# Mutating an antibody Fv against LST7

The target is Protein LST7 from Saccharomyces cerevisiae: MSSTVISLAHFCDKHGPRIISVTQSAEKGTLGEELLVPDYPTESYCESCLLQFPEESTRSMRCFIEDVPFITTQYSSIRYQLLNSIIKRAFSEETMIYDNMPFIFFDDLRGLNLVIGFKLYDENARGNERRYCFILTVDSRSHDDSMKMLSEHWNFIIGGFDKMIAYIKNIHKSEFLGKNKTVENNLETLNNNAFIGSYLRANKSKFGRNLVSLTDDKFLFVRIHKWNSFLLHTVMNENKLP

The starting Fv, with heavy (HC) and light (LC) chains each numbered sequentially: VH: QITLKESGPTLVKPTQTLTLTCTFSGFSLSTSGVAVSWIRQPPGKALEWLASIYWDDSKYNNPSLKSRLTVTKDTSKNQVVLTMTNMDPVDTATYYCARLEDYTYFDSWGQGTLVTVSS VL: DIQMTQSPSSLSTSVGDRVTITCRASQGISSALAWYQQKPGKAPKLLIYEASSLESGVASRFSGSGSGTDFTFTISSLQPEDVATYFCQQFYSYPRTFGQGTKLEIK

Folding the sequences together gives this model.
């Protein structure tokens, strides 16, 4: 069982802090099937909270890097309480700047955690923004070993999270500009702009949106899974990048 | 190197059941987002997707063929089997199996097998 | 079902000419579009994925563009070995659907 995981979390308008995805590794040479738990309670999650793979029939993703299985799910039965405690701490930090500034916290309860927060504009969200973070968690009883591992991979993990955040922000910006351009083109045919604007805002405020919808990238979580699996493999493996 | 090869009968009579086997190498259905799919092409006509089976045994069938299609896999043998019931002369086509990766497009194709349906 | 409409259905042009083929989806598919080449008697071969990305080992004269509903496939300078039928295919949702094909010939 790996002591290191990568999580993506957000602050839901309805539910508060929620894990969207957890990427974990299983033992080399196994299939990691104990981590493929597809039966989590999706009915208790709103749309903005859900991990969404293409074809909706699947609730997990697995890949293999050098015979090590890496699995992404929304829920970890083994670590559920720990991860919930971690995200509550992460989103309550007054010093978290949702603009690529990393921070760490450590305690005996939550282990060692590296957090990078970011925001996306969403007019359906309270305050017109949604808050997210990526979290590397080292759940090890060896305090010194956890700090050594983080210090050895600090720049690599921060750079890796920054690249994924930049990708998400760029495709979100492209989707946002595309929709605004369409709205601007339709304004010349409207007789009552205030009425139409009120109607559109009412409809949008009823729909929470996940990252797939915000980016119009049906494969976004496939990309996140593969990237997080690569990051974890590098951190856990002795063959680290320079 | 990824390879796929279709095998099965090349001549089937109307109303009979067609069974085709896709044998592949160079990849495994244990990888998430990977599927093996069946696509057919009537002579001189467009490609038509028939069915896909994924690593987790999730299955998708073309709704225009309703319950005529069954797709199964044997991961240990690197095989996927298509069964299509109640064959008709309009089902005469070249049948391909292909790999789909990451829930996306068909990146590797078998050479195809021509199946003729006639009395 | 998402229907894919290709234009033209056939095209005859000279070696060295620029070739343009279009594909229209009946609804928005973002960039979930692939282009295939199929030579007579052969299986299709993937050329372009995600609308504009060139598959490994494919010549740089092939390119793709577009998003949403309107997509374009281009051969910048036609070569004799490019004689084939070209298909677009959406992978946005099931059922996966193909365009009817564009048969490309050299004059």
């Amino acid at each position: 069982m790996s002591s290191t995981v990568i999580s993506l979390a957000h602050f839901c308008d309805k539910h508060g802090p929620r894990i969207i995805s957890v990427t974990q590794s299983a033992e080399k040479g196994t299939l990691g099937e104990e981590l493929l738990v597809p039966d989590y309670p999706t009915e208790s999650y709103c749309e903005s909270c859900l991990l969404q793979f293409p074809e909706e029939s699947t609730r997990s993703m697995r890949c293999f890097i050098e015979d090590v299985p890496f699995i992404t799910t929304q829920y970890s039965s083994i670590r559920y309480q720990l991860l919930n405690s971690i995200i509550k701490r992460a989103f309550s930090e007054e010093t978290m700047i949702y603009d690529n500034m990393p921070f760490i916290f450590f305690d005996d309860l939550r282990g060692l955690n590296l957090v990078i927060g970011f925001k996306l504009y969403d007019e359906n969200a309270r305050g017109n923004e949604r808050r997210y973070c990526f979290i590397l968690t080292v759940d090890s009883r060896s305090h010194d070993d956890s700090m050594k591992m983080l210090s050895e991979h600090w720049n690599f993990i921060i750079g890796g999270f920054d690249k994924m955040i930049a990708y998400i922000k760029n495709i979100h910006k492209s989707e946002f500009l595309g929709k605004n351009k369409t709205v601007e083109n339709n304004l010349e045919t409207l007789n009552n702009n205030a009425f139409i604007g009120s109607y559109l805002r009412a409809n949008k405020s009823k729909f929470g949106r996940n990252l797939v919808s915000l980016t119009d990238d049906k494969f976004l979580f496939v990309r996140i899974h593969k990237w997080n699996s690569f990051l974890l493999h590098t951190v856990m493996n002795e063959n680290k990048l320079p | 190197q990824i390879t796929l090869k279709e095998s099965g009968p090349t001549l089937v009579k109307p109303t009979q059941t067609l069974t085709l086997t896709c044998t592949f190498s160079g990849f495994s259905l244990s990888t998430s987002g990977v599927a093996v799919s069946w696509i057919r092409q009537p002579p001189g006509k467009a490609l038509e997707w028939l069915a896909s089976i994924y690593w987790d045994d999730s299955k998708y069938n073309n709704p225009s063929l309703k319950s005529r299609l069954t797709v199964t896999k044997d991961t240990s043998k690197n095989q996927v089997v298509l069964t299509m019931t109640n064959m008709d002369p309009v089902d005469t086509a070249t049948y391909y199996c292909a790999r789909l990766e990451d829930y996306t497009y068909f990146d590797s194709w078998g050479q195809g097998t021509l199946v003729t349906v006639s009395s | 079902d998402i229907q894919m409409t290709q234009s033209p259905s056939s095209l005859s042009t000279s070696v060295g000419d620029r070739v343009t083929i279009t594909c229209r989806a009946s609804q928005g598919i973002s960039s979930a579009l692939a282009w295939y080449q199929q030579k007579p008697g052969k299986a299709p071969k993937l050329l372009i994925y995600e609308a504009s990305s060139l598959e490994s080992g494919v010549a740089s004269r092939f390119s793709g563009s577009g998003s949403g509903t309107d997509f374009t496939f281009t051969i910048s300078s036609l070569q004799p070995e490019d004689v084939a039928t070209y298909f677009c295919q959406q992978f946005y949702s099931y059922p996966r659907t193909f365009g009817q094909g564009t048969k490309l010939e050299i004059k």

All structures and binding effects here are computational predictions, not experimental measurements.

## Trial 1: HC S52L/N61Y and LC A32Y

Problem: What comes of enlarging two CDR-H2 residues and one in CDR-L1?

Solution: The variant is inferior by the score, so the starting design remains the baseline. HC S52 and N61 have no stable target contacts, and LC A32 only grazes target F219. The mutant cannot be placed reliably, leaving the cause unclear.

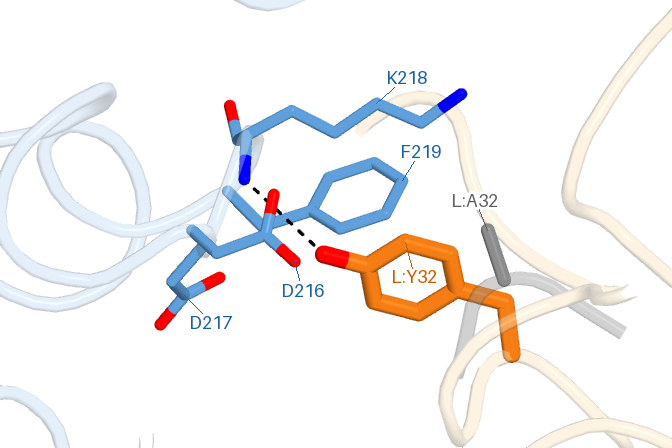
LC A32Y with target D216, D217, K218 and F219, showing the old side chain in gray, the new in orange and target residues in blue. These views use one predicted model apiece and draw its polar contacts as dashes; only those that persist from model to model count as bonds in the text.

## Trial 2: LC E50Q/S93D

Problem: How does removing a negative charge from CDR-L2 and adding one to CDR-L3 affect the design?

Solution: The pair is predicted to diminish binding and is dropped. LC E50 forms a salt bridge with target R223, while LC S93 brushes target K218. Glutamine cannot preserve that bridge, a plausible cost, but the new pose is uncertain and neither mutation is tested alone.

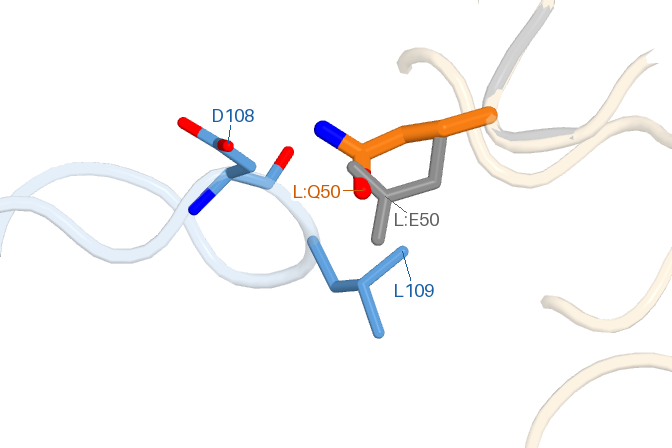
LC E50Q with target D108 and L109, the old binder superimposed on the new pose.

## Trial 3: HC Y103I and LC S30R

Problem: How does isoleucine in CDR-H3 fare alongside arginine in CDR-L1?

Solution: By the score, this design is inferior, and the baseline stands. HC Y103 lies against target P54, E55 and V222 and hydrogen-bonds to target T58; LC S30 scarcely reaches target D216. Losing the tyrosine's broad ring may matter, though without a dependable pose or a single mutant this is conjecture.

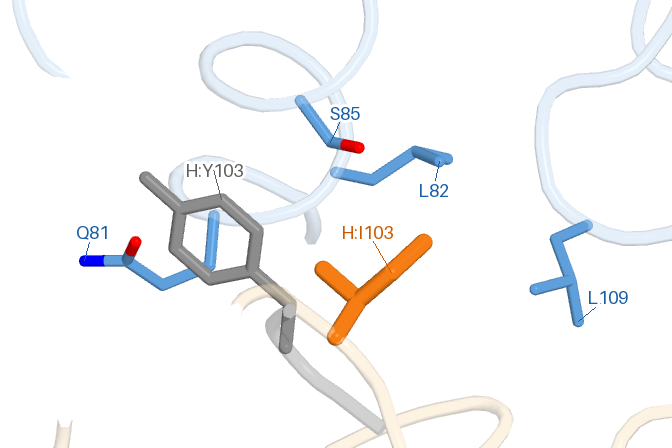
HC Y103I with target Q81, L82, S85 and L109, the old binder superimposed on the new pose.

## Trial 4: HC S58N and LC A32Y

Problem: What happens when the CDR-L1 tyrosine is paired with asparagine in CDR-H2?

Solution: The combination is predicted to boost binding greatly and becomes the baseline. Where alanine only grazes target F219, LC Y32 rests against target K218 and F219 and hydrogen-bonds to the K218 backbone. HC positions 58 and 60 lose their hydrogen bonds to target S57, and LC Y92 loses its packing against target K218. The new tyrosine probably outweighs these losses by filling unused space, although its effect is not isolated.

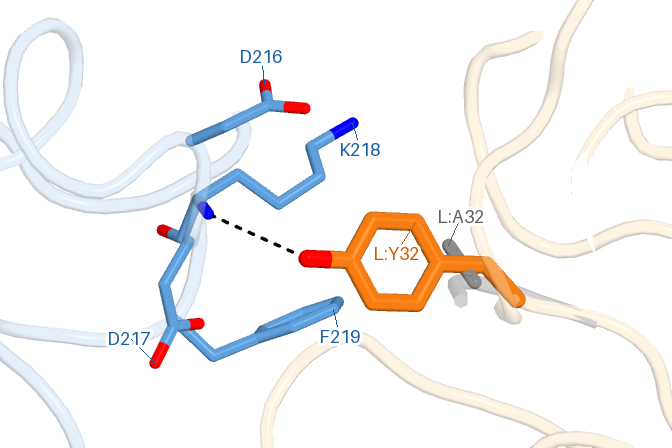
LC A32Y with target D216, D217, K218 and F219.

## Trial 5: HC N58S/Y103F

Problem: What follows from restoring the CDR-H2 serine and removing a hydroxyl from CDR-H3?

Solution: The result is far inferior by the score and is discarded. HC N58 has only marginal contact with target S57, while HC Y103 nestles against target P54, E55, F219 and V222. Phenylalanine keeps the ring, so these contacts do not explain the drop. No reliable pose emerges, and either mutation could be responsible.

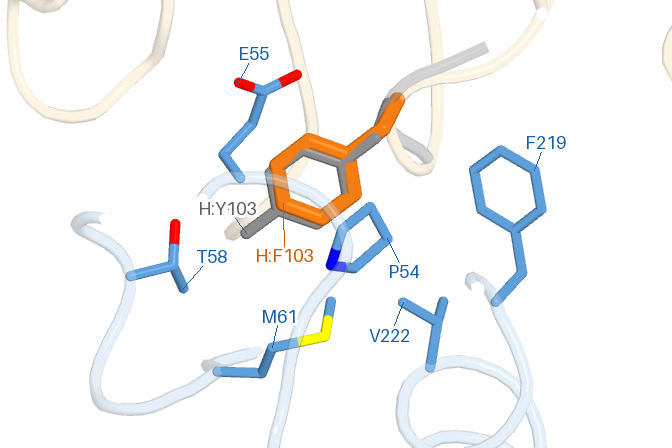
HC Y103F with target P54, E55, T58, M61, F219 and V222.

## Trial 6: HC S30R/T104Q

Problem: What do longer polar side chains do in CDR-H1 and CDR-H3?

Solution: They are predicted to boost binding, and both enter the baseline. HC R30 keeps serine's backbone hydrogen bond to target R62 and its contact with target F64, and also reaches target L31. HC Q104 meets target F219, as threonine does. Extra packing by arginine's long stem is a possible reason, but glutamine may contribute too.

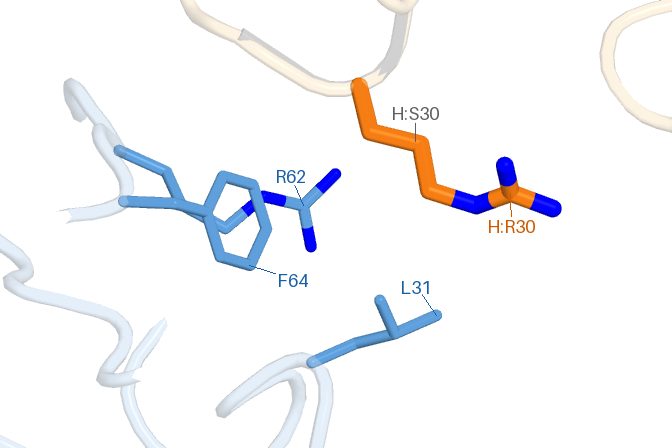
HC S30R with target L31, R62 and F64.

## Trial 7: HC N58K and LC E55Q

Problem: What is the effect of making CDR-H2 more positive and CDR-L2 less negative?

Solution: Predicted binding is essentially unchanged, so neither mutation is kept. HC K58 replaces a faint contact with target S57 by a hydrogen bond to the target E55 backbone. HC Y60 also gains a bond to target E55, but HC R30 loses its packing against target F64, perhaps offsetting the gains. LC position 55 has no lasting contact in either form.

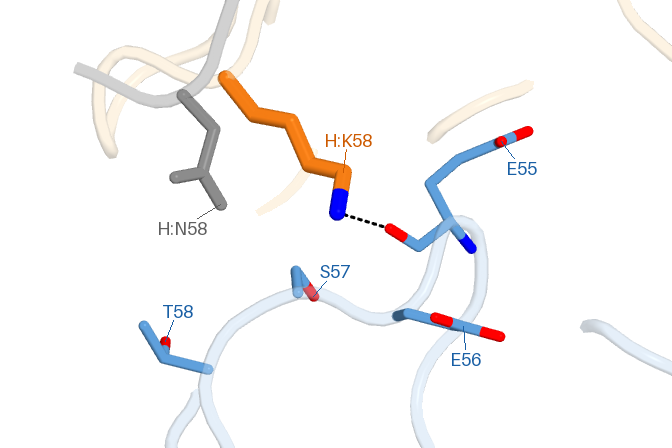
HC N58K with target E55, E56, S57 and T58.

## Trial 8: HC K59T and LC S30N

Problem: How do threonine in CDR-H2 and asparagine in CDR-L1 compare with the baseline?

Solution: They are about level by the score and are set aside. HC position 59 stays out of steady contact, while LC N30 turns a slight touch into hydrogen bonds with the backbone and side chain of target D216. Elsewhere, HC W55 gains packing against target R62, and hydrogen bonds around target E55 and S57 are reshuffled, with no evident net benefit.

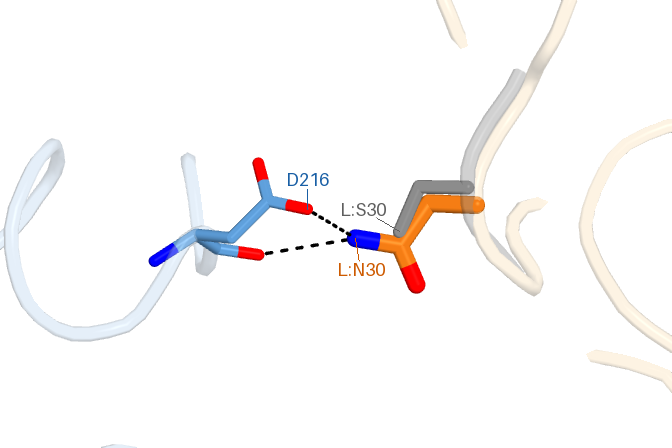
LC S30N with target D216.

## Trial 9: LC S30N

Problem: What does the CDR-L1 asparagine do alone?

Solution: It is slightly superior by the score and joins the baseline. Serine hardly reaches target D216, whereas the longer amide hydrogen-bonds to its backbone. That bond probably supplies the benefit, one small enough to go unseen beside HC K59T in trial 8.

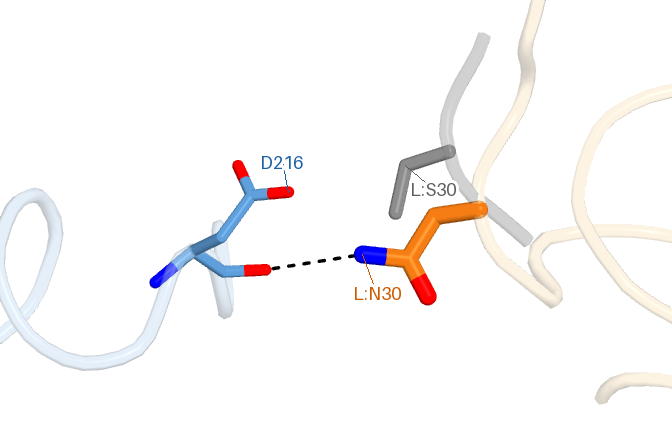
LC S30N with target D216.

## Trial 10: HC W55L/Q104L and LC Y92M

Problem: What happens with aliphatic side chains in CDR-H2, CDR-H3 and CDR-L3?

Solution: The set is predicted to diminish binding sharply and is rejected. In the baseline, HC W55 lies against target R62, HC Q104 meets target F219, and the LC Y92 backbone bonds to target K218. The mutant docks differently: HC L55 bonds through its backbone to target E55, HC L104 meets target V222, and LC M92 contacts target Y167 and R223. The old side chains may collectively support the original orientation.

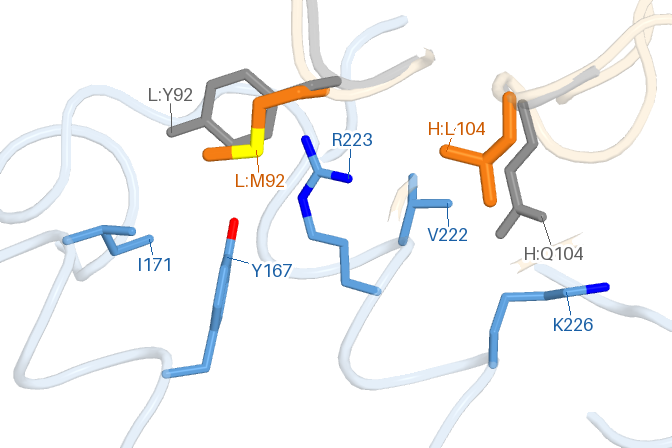
LC Y92M and HC Q104L with target Y167, I171, V222, R223 and K226, the old binder superimposed on the new pose.

## Trial 11: HC Y60R

Problem: What comes of exchanging a CDR-H2 ring for a positive charge?

Solution: By the score it is roughly a tie, and the baseline is retained. Both residues hydrogen-bond to the backbone of target E55. Tyrosine also presses against that glutamate, whereas arginine forms a salt bridge with it, apparently an even trade.

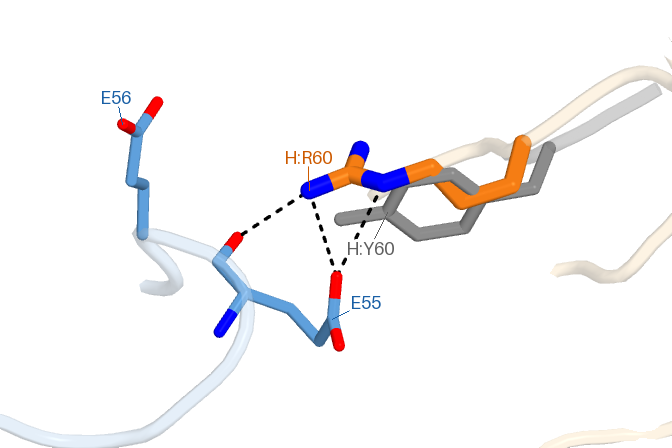
HC Y60R with target E55 and E56.

## Trial 12: HC N58K

Problem: How does this CDR-H2 lysine fare by itself?

Solution: It leaves predicted binding about the same and is not adopted. Asparagine and lysine both merely skim target E55 and E56. Placing a positive charge near acidic residues seems insufficient here.

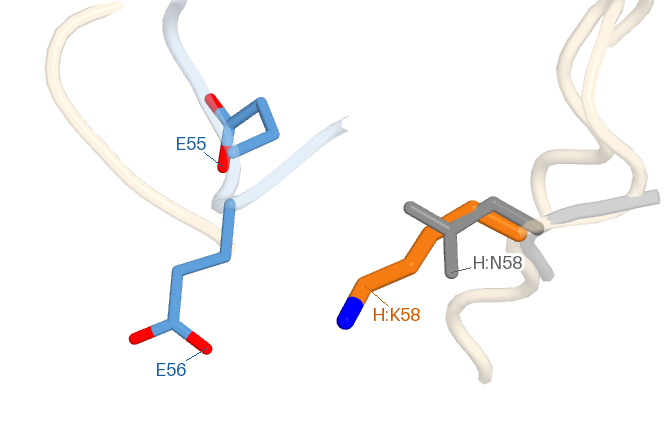
HC N58K with target E55 and E56.

## Trial 13: HC N58K/E101Q

Problem: What if the same lysine accompanies the removal of a CDR-H3 charge?

Solution: A slight boost in binding is predicted, and both mutations are carried forward. HC K58 now lies against target E56 and hydrogen-bonds to target S57, while HC Q101 gives up a salt bridge to target K226. Comparison with trial 12 suggests that HC E101Q helps, alone or together with the lysine, although its lost contact does not explain why.

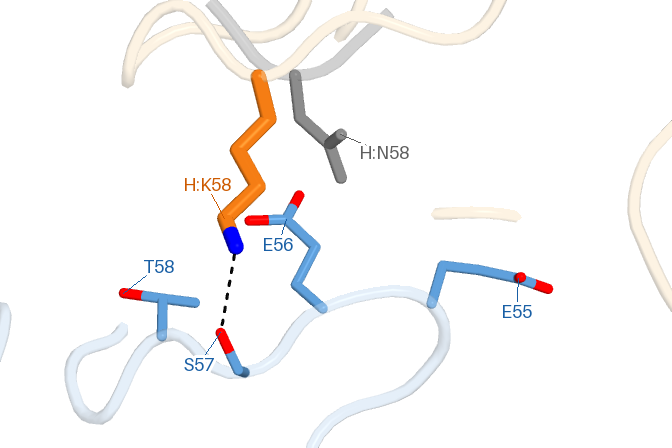
HC N58K with target E55, E56, S57 and T58.

## Trial 14: HC T31V/Y54H/D56H/Y60N and LC Y92E

Problem: What is the net effect of these changes across CDR-H1, CDR-H2 and CDR-L3?

Solution: The variant is comparable by the score, leaving the baseline in place. HC V31 adds target F64 to its contact with target C63, LC E92 gains a salt bridge to target K218, and HC D56H removes a negative charge near target E56. However, HC N60 loses tyrosine's hold on target E55, which HC H54 only brushes, and HC W55 loses its packing against target L36. Gains and losses may cancel.

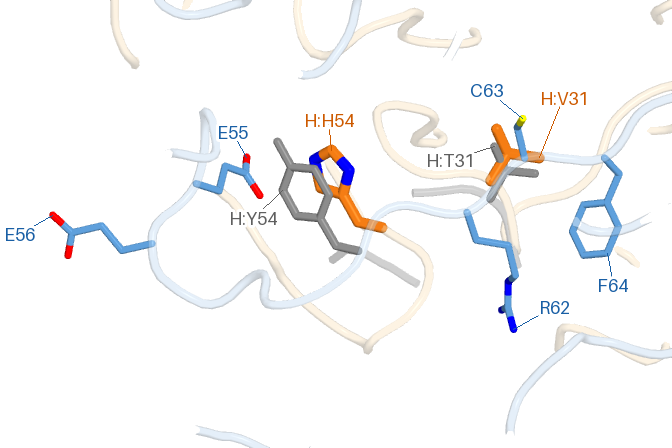
HC T31V/Y54H with target E55, E56, R62, C63 and F64.

## Trial 15: HC R30W/Y54K and LC Y32F/S93Y

Problem: What results from altering the aromatic residues of CDR-H1, CDR-H2, CDR-L1 and CDR-L3?

Solution: These mutations are predicted to diminish binding, and none is kept. HC W30 trades target L31 for target G32, E33 and L36, while HC K54 and LC Y93 make only glancing contacts. LC F32 lies against target D217 and F219 but loses both its hydrogen bond and its packing with target K218. The missing hydroxyl may outweigh gains elsewhere, including a salt bridge from HC K58 to target E56, but four simultaneous changes prevent firm attribution.

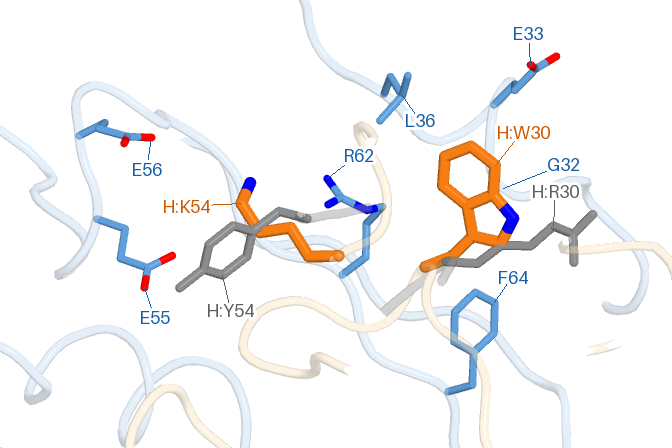
HC R30W/Y54K with target G32, E33, L36, E55, E56, R62 and F64.

## Trial 16: HC D56E/K59T/Y60R/S108Y and LC E55Q

Problem: How do three CDR-H2 mutations combine with one each in CDR-H3 and CDR-L2?

Solution: The design is superior by the score and becomes the baseline. HC D56 sits near the like-charged target E56, whereas HC E56 lightly touches target T58. HC R60 swaps tyrosine's contacts with target E55 for a salt bridge, and LC Y92 regains packing against target K218. The other three mutated positions have no steady contacts. Reduced repulsion may help in this combination, but neither removing that charge in trial 14 nor HC Y60R alone gives a net gain.

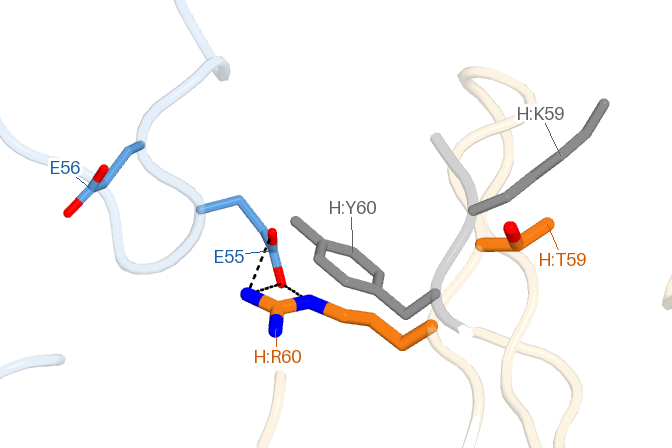
HC K59T/Y60R with target E55 and E56.

## Trial 17: HC S32M

Problem: What happens when a CDR-H1 serine becomes methionine?

Solution: This mutation is predicted to diminish binding severely, so serine stays. Both residues contact target M61 and pair backbone to backbone with target R62, but only serine adds a side-chain hydrogen bond to that backbone. HC R30 also loses target F64 and D67, and HC W55 loses target L36, despite new contacts with target L31 and S57. The small hydroxyl-bearing side chain probably helps seat the whole loop.

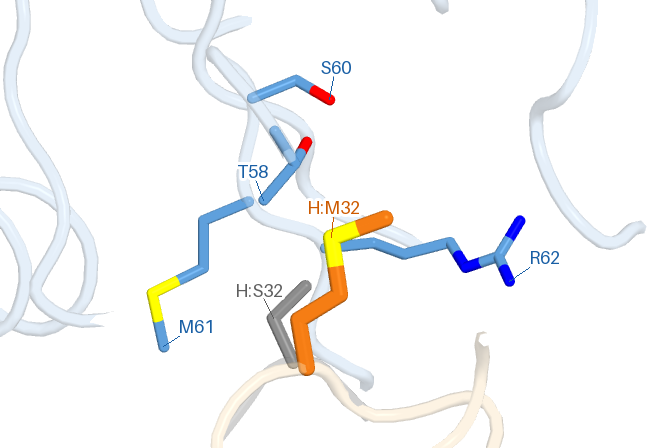
HC S32M with target T58, S60, M61 and R62.

## The resulting design: HC S30R/D56E/S58K/K59T/Y60R/E101Q/T104Q/S108Y and LC S30N/A32Y/E55Q

The best design, from trial 16, is far superior to the start by the score and has a confidently predicted interface: VH: QITLKESGPTLVKPTQTLTLTCTFSGFSLRTSGVAVSWIRQPPGKALEWLASIYWEDKTRNNPSLKSRLTVTKDTSKNQVVLTMTNMDPVDTATYYCARLQDYQYFDYWGQGTLVTVSS VL: DIQMTQSPSSLSTSVGDRVTITCRASQGINSYLAWYQQKPGKAPKLLIYEASSLQSGVASRFSGSGSGTDFTFTISSLQPEDVATYFCQQFYSYPRTFGQGTKLEIK

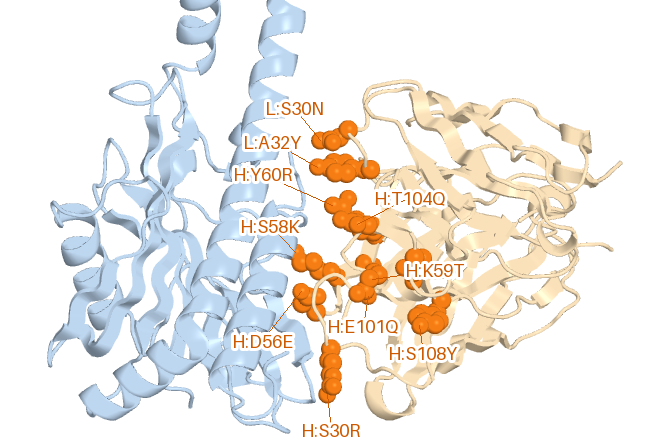
The whole final complex, with the target in pale blue, the binder in pale orange and side chains that differ from the start as orange spheres.

## What LST7 wants from a binder

Along the target strand from M61 to F64, the predictions favor a small serine at HC 32, bonded to the backbone of target R62. Beside it, a long arginine at HC 30 reaches target F64 and D67, and the HC W55 ring covers target L36 and R62.

Around target D216 to F219, they favor aromatic packing combined with hydrogen bonds to the target backbone. LC Y32 supplies both, supported by LC N30, F91 and Y92 and by HC Q104. HC Y103 spans from target F219 and V222 to target P54 and E55.

The favored design also matches charges. Acidic LC E50 and HC D102 pair with R223 and K226 on the target helix, while basic HC K58 and R60 face the target's acidic E55–S57 loop, though neither basic residue improves predicted binding alone.

The predictions argue most directly against methionine at HC 32. Less certainly, because the mutations come in groups, they disfavor replacing HC Y103 or LC Y32 even with phenylalanine, neutralizing LC E50, or making HC 55, HC 104 and LC 92 aliphatic together.